Designing a minibinder against a DRBM protein from Exidia glandulosa

The target was a DRBM domain-containing protein from the fungus Exidia glandulosa HHB12029, possibly just one domain of it.

Target sequence: MATLTTSGTDNVGCVQRLNNYYQDKRIDVTKIKYVVTSNANDSAHTATLTLENYNPVKTYTGNGASKRAAREEAAKKALTALGVSTTST

The site was largely helical and polar, covering target residues Gln16 to Tyr34 in part, together with a basic patch of Lys67, Arg68 and Arg71. The binder, 92 residues long, met it mainly through its first and third helices.

Starting design: YLSYIDYIRILINEFLNIYQDFLDYLDDNDKDDDDTQRKKENLKTKLLNLITKIETIIDILPDDKSDDFRYRRRTFRKLKKQFEEVIEERLA

Here is the predicted structure of the unmutated complex.
């Protein structure tokens, strides 16, 4: 169970940063939807992220060796499109 | 200095992260071994504990009408409802 730290930002993934973006703007976080599909041996995953608060809805995809990694890539693409920095500095 | 309303935000963030892991284990529906079942129960327990913590804080902030509190309370109620629906549909 991770606790938010004050010593830098490289512990905060893009999924959490997208959640923070929504909460800071008081946008309904339940509009952030992830669907992950996996290949037969669970070695490759594709996350489809849909931001349902937009009209038309915004959709992003990410790929990874784990479901978490796939969601992180999709969230990174969403943050980039929203103009939010996706790199920890 | 951390306000109670800011703490609700932190707990909601933690809930969202753990909830996604919980859904991932539910989607591993082909693995009925003891280790997978233990991990699912551990995540379910963590989510229930987070719900209890958030409810406790909401109960001790009785007349806060700020936009932040109203937003976070509404967000929590939606997330709790979603979690309860998943439990009923996927674990019943």
């Amino acid at each position: 169970m991770a606790t938010l730290t004050t010593s830098g930002t490289d512990n905060v993934g893009c999924v959490q940063r997208l959640n923070n973006y929504y909460q800071d703007k008081r946008i309904d976080v339940t509009k952030i939807k992830y669907v992950v599909t996996s290949n037969a041996n669970d070695s490759a995953h594709t996350a489809t992220l849909t931001l349902e608060n937009y009209n038309p809805v915004k959709t992003y995809t990410g790929n990874g060796a784990s479901k978490r990694a796939a969601r992180e890539e999709a969230a990174k693409k969403a943050l980039t499109a929203l103009g939010v920095s996706t790199t920890s500095t | 200095y951390l306000s109670y309303i800011d703490y609700i935000r932190i707990l909601i963030n933690e809930f969202l992260n753990i909830y996604q892991d919980f859904l991932d284990y539910l989607d591993d529906n082909d693995k009925d071994d003891d280790d997978t079942q233990r991990k699912k129960e551990n995540l379910k327990t963590k989510l229930l504990n987070l719900i209890t913590k958030i409810e406790t804080i909401i109960d001790i902030l009785p007349d806060d009408k700020s936009d932040d509190f109203r937003y976070r309370r509404r967000t929590f109620r939606k997330l709790k409802k979603q979690f309860e629906e998943v439990i009923e549909e996927r674990l019943a």

No binding was measured here, and every structure and effect is a prediction. Each mutant was compared with the template, meaning the best design up to that point. Swaps always refer to the binder.

1. Lys78His with Leu79Gln, in helix 3, was predicted to be neutral. The salt bridge to target Asp28 became a hydrogen bond, while Gln79 kept the contact with target Thr30 and hydrogen-bonded to the neighbouring Val29 backbone. The binder shifted, with gains and losses elsewhere that may have cancelled. The starting design remained the template.

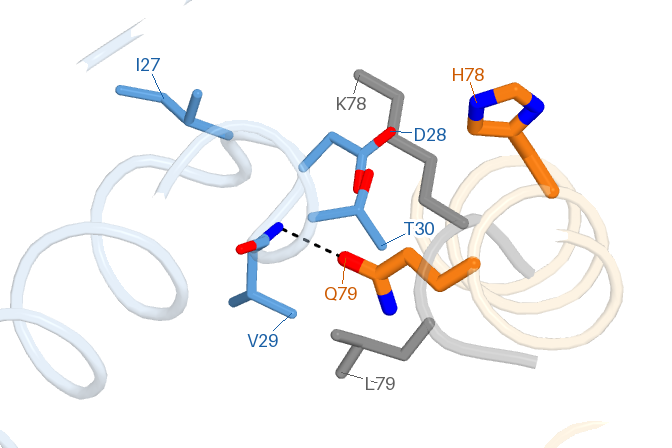
Lys78His and Leu79Gln near target Asp28, Val29 and Thr30, with the old binder laid onto the new pose, old side chains gray, new ones orange and target residues blue. The close-ups each come from a single predicted structure, whose polar contacts are dashed; the description keeps to bonds found in a majority of the models.

2. Arg9Leu with Glu14Asp, in helix 1, was expected to hurt. Arg9 had made a hydrogen bond to target Asn20 and a salt bridge to target Asp24, whereas leucine merely rested against target Gln23. Position 14 was peripheral either way, making the lost polar bonds the likelier cause.

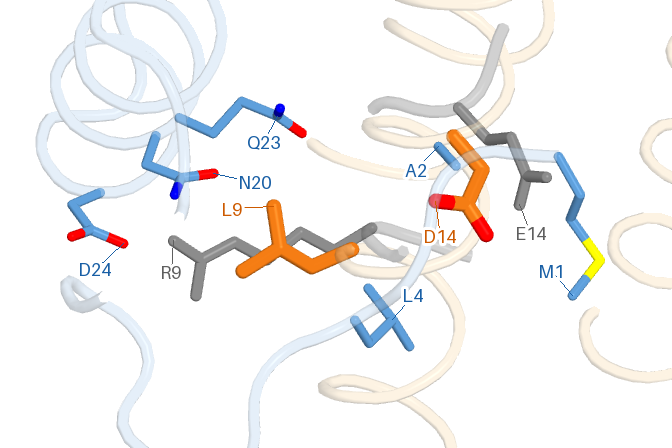
Arg9Leu and Glu14Asp with target Leu4, Asn20, Gln23 and Asp24.

3. Asp21Pro with Asp24Leu was predicted to weaken binding. These helix 1 aspartates had paired with target Arg68 and Arg71, respectively. Both salt bridges vanished, though Leu24 lay against target Val36 and Arg71. Proline, lacking a backbone NH, may also have strained the helix.

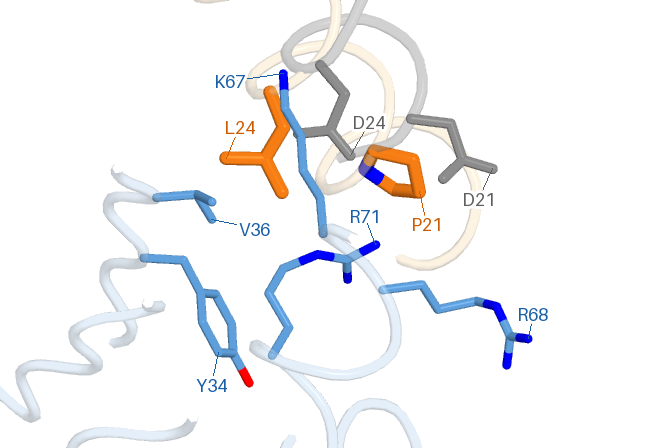
Asp21Pro and Asp24Leu with target Val36, Lys67, Arg68 and Arg71.

4. Arg9Lys with Ile12Val, in helix 1, was predicted to be beneficial and became the template. Lysine preserved the salt bridge to target Asp24, touching target Asn20 without the former hydrogen bond. Valine, like isoleucine, only grazed target Gln23. These contacts did not explain the gain.

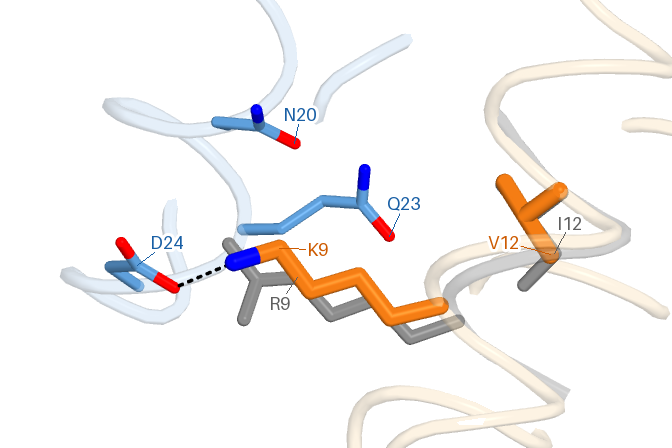
Arg9Lys and Ile12Val with target Asn20, Gln23 and Asp24.

5. For Tyr1Ser with Asp67Ser, the predicted effect was positive, and both were carried forward. Position 1 had no stable target contact, and position 67, in helix 3, lost only a glancing one with target Arg26. Binder Asp68 settled against that arginine, which may have helped, but neither swap could be credited alone.

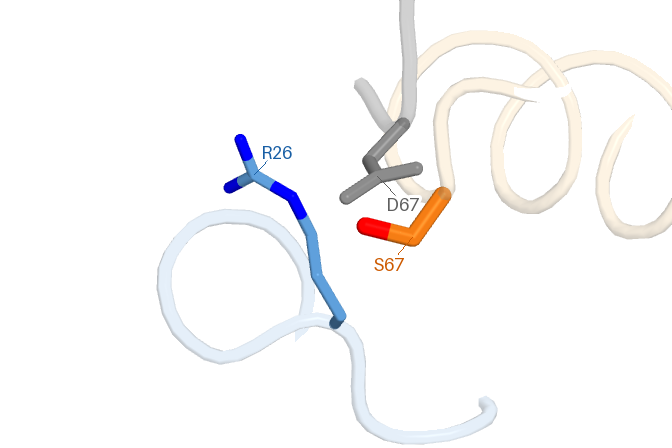
Asp67Ser beside target Arg26.

6. Tyr71Lys was predicted to be deleterious. This helix 3 tyrosine had lain against target Gln23, Arg26 and Ile27 and hydrogen-bonded to the Ile27 backbone. Lysine just brushed Arg26, and the binder moved, suggesting that the broad ring and its hydroxyl had helped seat it.

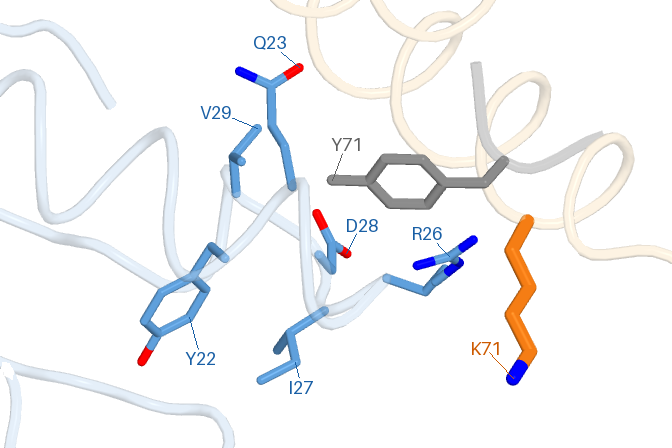
Tyr71Lys with target Gln23, Arg26 and Ile27.

7. Glu14Gln with Asp21Asn was expected neither to help nor to hurt, so the template stood. Both helix 1 positions lost their charge and their target contact, including Asp21's salt bridge to target Arg68. That bridge appeared dispensable, pointing to proline or the loss of binder Asp24 as the trouble in mutant 3.

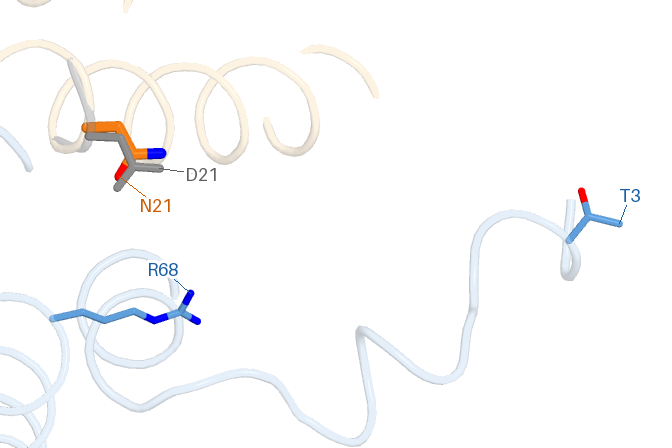
Asp21Asn near target Arg68.

8. Asn13Lys with Gln82Leu had a strongly negative predicted effect. No reliable binding arrangement emerged. In helix 1, Asn13 had touched target Gln16 and hydrogen-bonded to target Asn20 and Gln23, while Gln82, in helix 3, only skimmed target Thr30. A long, charged lysine plausibly disrupted the network of amides, though the swaps were not separated.

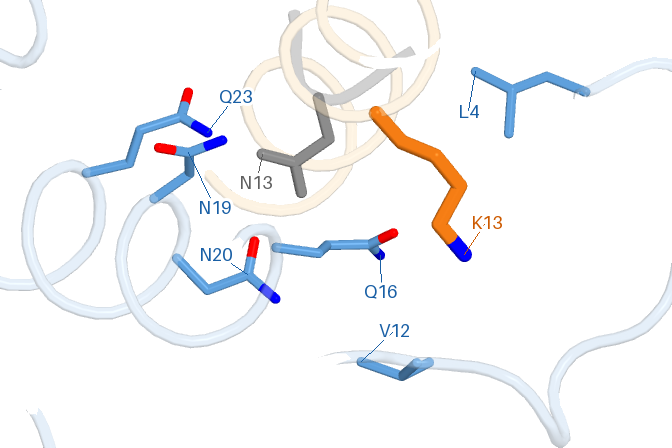
Asn13Lys, laid onto the earlier design's pose, with target Gln16, Asn20 and Gln23.

9. Lys46Glu with Tyr71Ala was predicted to weaken binding. Position 46, in helix 2, stayed clear of the target. Alanine kept contact with target Arg26 but lost target Gln23 and Ile27, including the backbone hydrogen bond. As in mutant 6, the missing tyrosine was the probable cause.

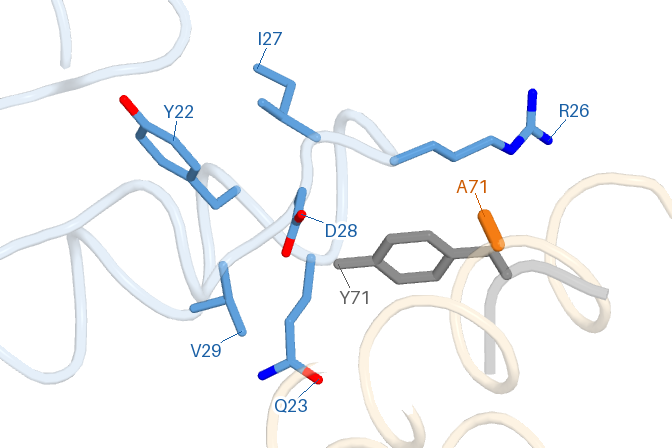
Tyr71Ala with target Gln23, Arg26 and Ile27.

10. Arg72Leu, in helix 3, was expected to hurt badly. Arginine had hydrogen-bonded to target Gln23 while sitting close to the like charge of target Arg26. Leucine removed that repulsion but made no lasting target contact, so reaching Gln23 seemed to matter more. New contacts at the basic patch did not make up the loss.

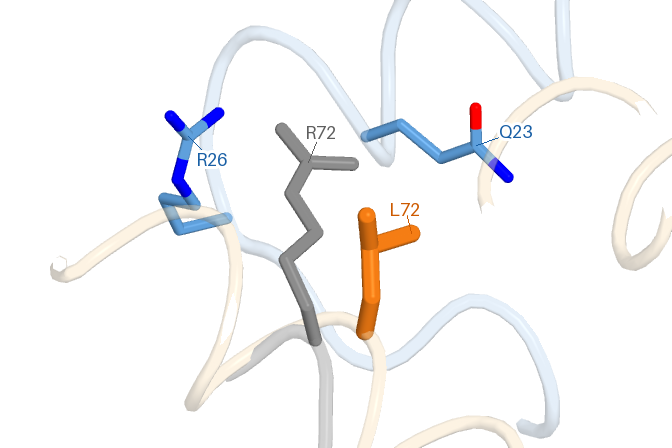
Arg72Leu with target Gln23 and Arg26.

11. Lys9Arg with Val12Thr was predicted to be neutral and was not kept. Arginine regained the hydrogen bond to target Asn20 and held the salt bridge to target Asp24, while threonine touched target Gln23 more lightly than valine had in this template. Either basic residue seemed workable at position 9.

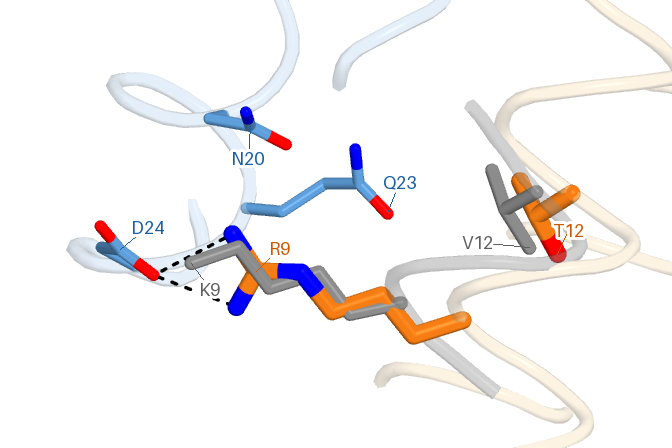
Lys9Arg and Val12Thr with target Asn20, Gln23 and Asp24.

12. The predicted effect of Lys9Leu with Lys39Gln was negative. Leucine still met target Gln23 but gave up target Asn20 and the salt bridge to target Asp24. Position 39, in helix 2, was away from the interface throughout, which implicated the charge at position 9.

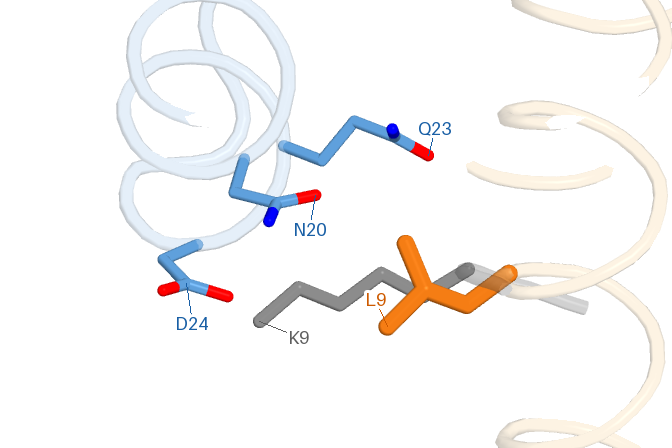
Lys9Leu with target Asn20, Gln23 and Asp24.

13. Lys9Leu with Asp68Asn was predicted to be deleterious. Leucine again forfeited the pairing with target Asp24. In helix 3, Asn68 stayed against target Arg26 but could no longer form a salt bridge. Since Leu9 had also fared poorly with other partners, the cost of Asp68Asn itself remained unclear.

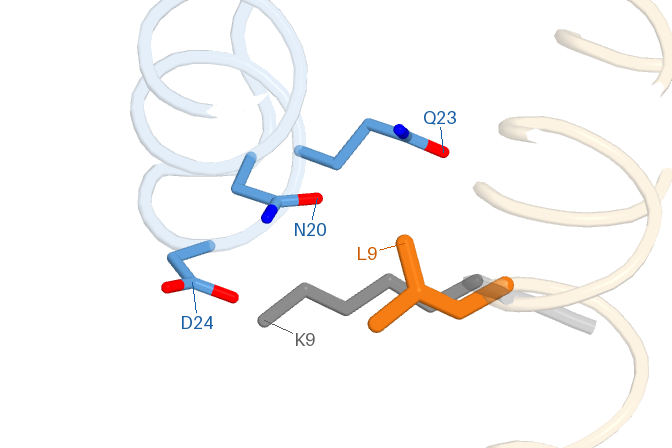
Lys9Leu beside target Asn20, Gln23 and Asp24.

14. Val12Gly with Gln82Tyr was predicted to weaken binding greatly. The complex could not be modelled with confidence. Glycine removed the side chain facing target Gln23 and may have destabilized helix 1. However, Gln82 had also been replaced in mutant 8, so it could have mattered despite its faint contact with target Thr30.

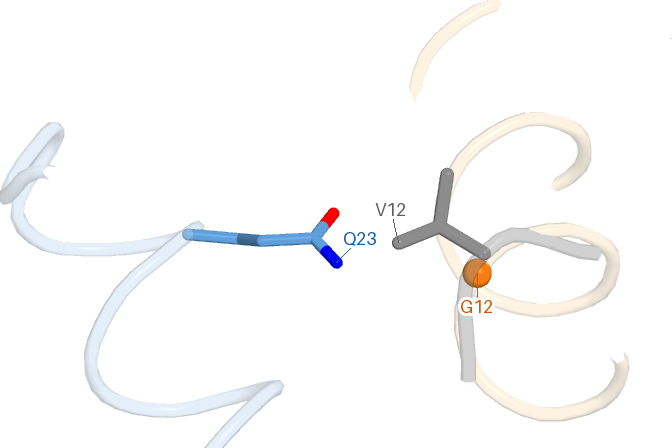
Val12Gly beside target Gln23.

15. Arg72Tyr was predicted to strengthen binding and became the template. Tyrosine retained the hydrogen bond to target Gln23, added close contact with that residue, and placed no positive charge near target Arg26. It probably gained by relieving the repulsion while still holding Gln23, which leucine had not managed.

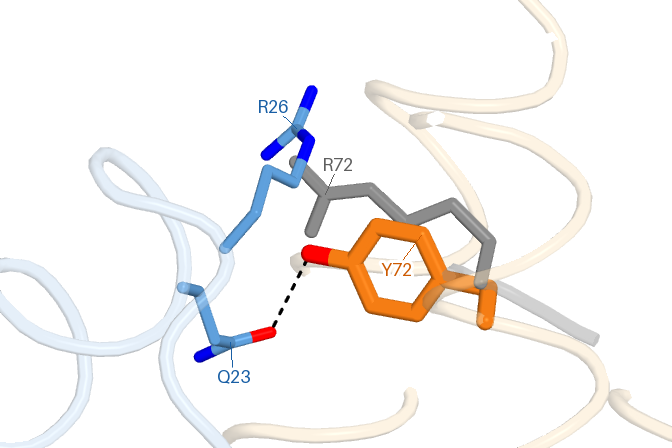
Arg72Tyr with target Gln23 and Arg26.

16. Leu79Phe was expected to hurt. Leucine had fitted against target Thr30, whereas phenylalanine made only marginal contact. Given that glutamine had been tolerated in mutant 1, the rigid ring's shape was a likelier problem than its hydrophobicity.

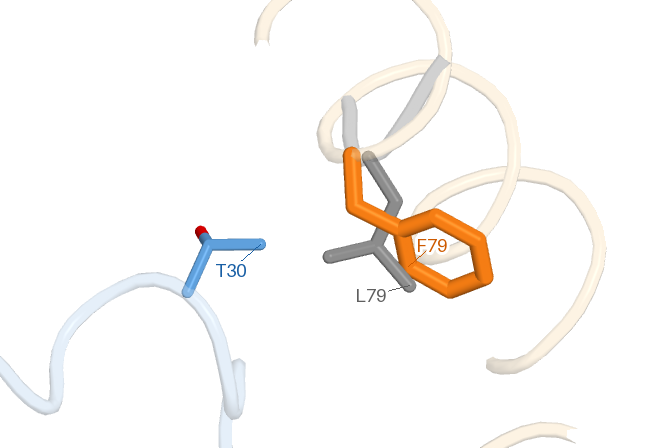
Leu79Phe beside target Thr30.

17. Glu55Asp with Tyr72Leu was predicted to be strongly deleterious. Position 55, in helix 2, never engaged the target. Leu72 lost hold of target Gln23, the binder shifted, and helix 1 lost its bonds to target Asp24 and, through Asn17, target Arg68. With mutant 10, this suggested that position 72 helped anchor the interface.

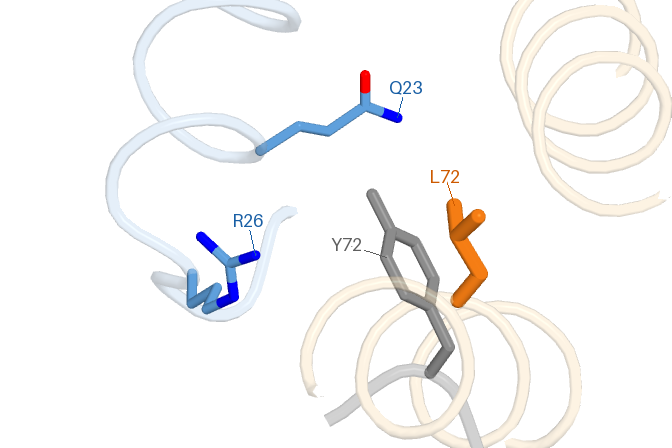
Tyr72Leu with target Gln23 and Arg26.

18. Arg74Glu with Lys78Arg, in helix 3, had a negligible predicted effect and was not kept. Position 74 made no persistent target contact. Arg78 maintained the salt bridge to target Asp28 and left target Thr30, which binder Gln82 now touched.

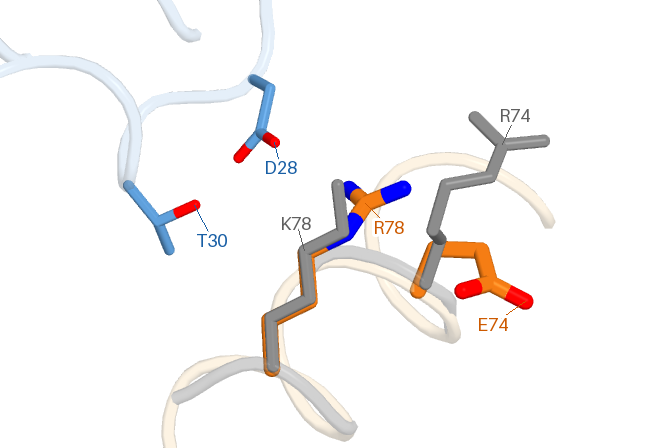
Arg74Glu and Lys78Arg with target Asp28 and Thr30.

19. Lys78Arg alone was predicted to be neutral, leaving the template unchanged. The contacts matched those in mutant 18, with the salt bridge to target Asp28 intact. Lysine and arginine thus looked interchangeable here, and the charge reversal at position 74 had apparently contributed little.

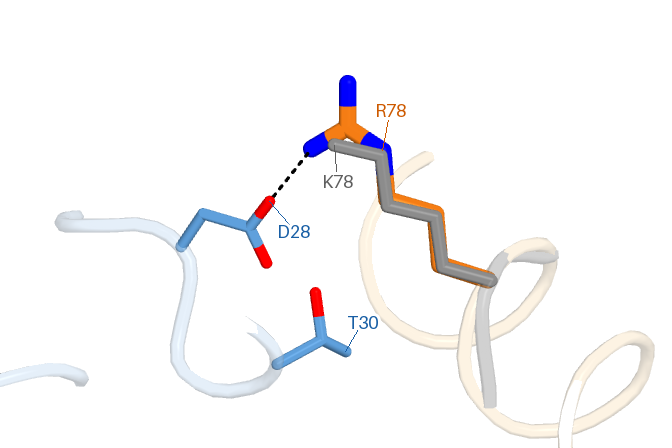
Lys78Arg with target Asp28 and Thr30.

The best design overall was mutant 15, carrying Tyr1Ser, Arg9Lys, Ile12Val, Asp67Ser and Arg72Tyr. It was predicted to be far better than the start, with a confidently modelled interface.

Final design: SLSYIDYIKILVNEFLNIYQDFLDYLDDNDKDDDDTQRKKENLKTKLLNLITKIETIIDILPDDKSSDFRYYRRTFRKLKKQFEEVIEERLA

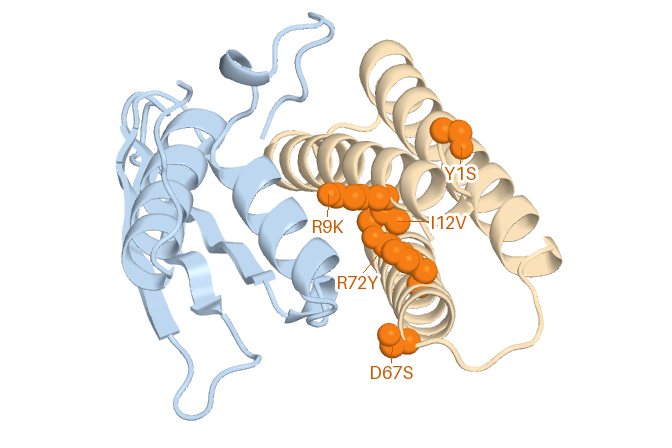
The final complex, with the target pale blue, the binder pale orange and side chains that differ from the start as orange spheres.

The predictions favored a binder that surrounded target Gln23 with hydrogen-bonding side chains and matched the nearby charges. Helix 3 did best with tyrosines at 71 and 72, the first reaching the target Ile27 backbone and the second holding Gln23. Helix 1 favored lysine or arginine at 9 for target Asp24, a small branched residue at 12, and probably asparagine at 13 for target Asn20 and Gln23.

Around this core, the best model placed binder Leu16 against target Asn19 and Val29, and binder Asp24, Asp28 and Asp68 opposite target Arg71, Lys67 and Arg26, respectively, though none was tested alone. Position 78 accepted either lysine or arginine opposite target Asp28, and Leu79 suited target Thr30.

The predictions argued against leucine at 9 or 72, losing Tyr71, and phenylalanine at 79. Paired swaps also cast suspicion on glycine at 12, lysine at 13, proline at 21, leucine at 24, and leucine or tyrosine at 82. On this polar site, trading a polar bond for a purely hydrophobic side chain was consistently disfavored.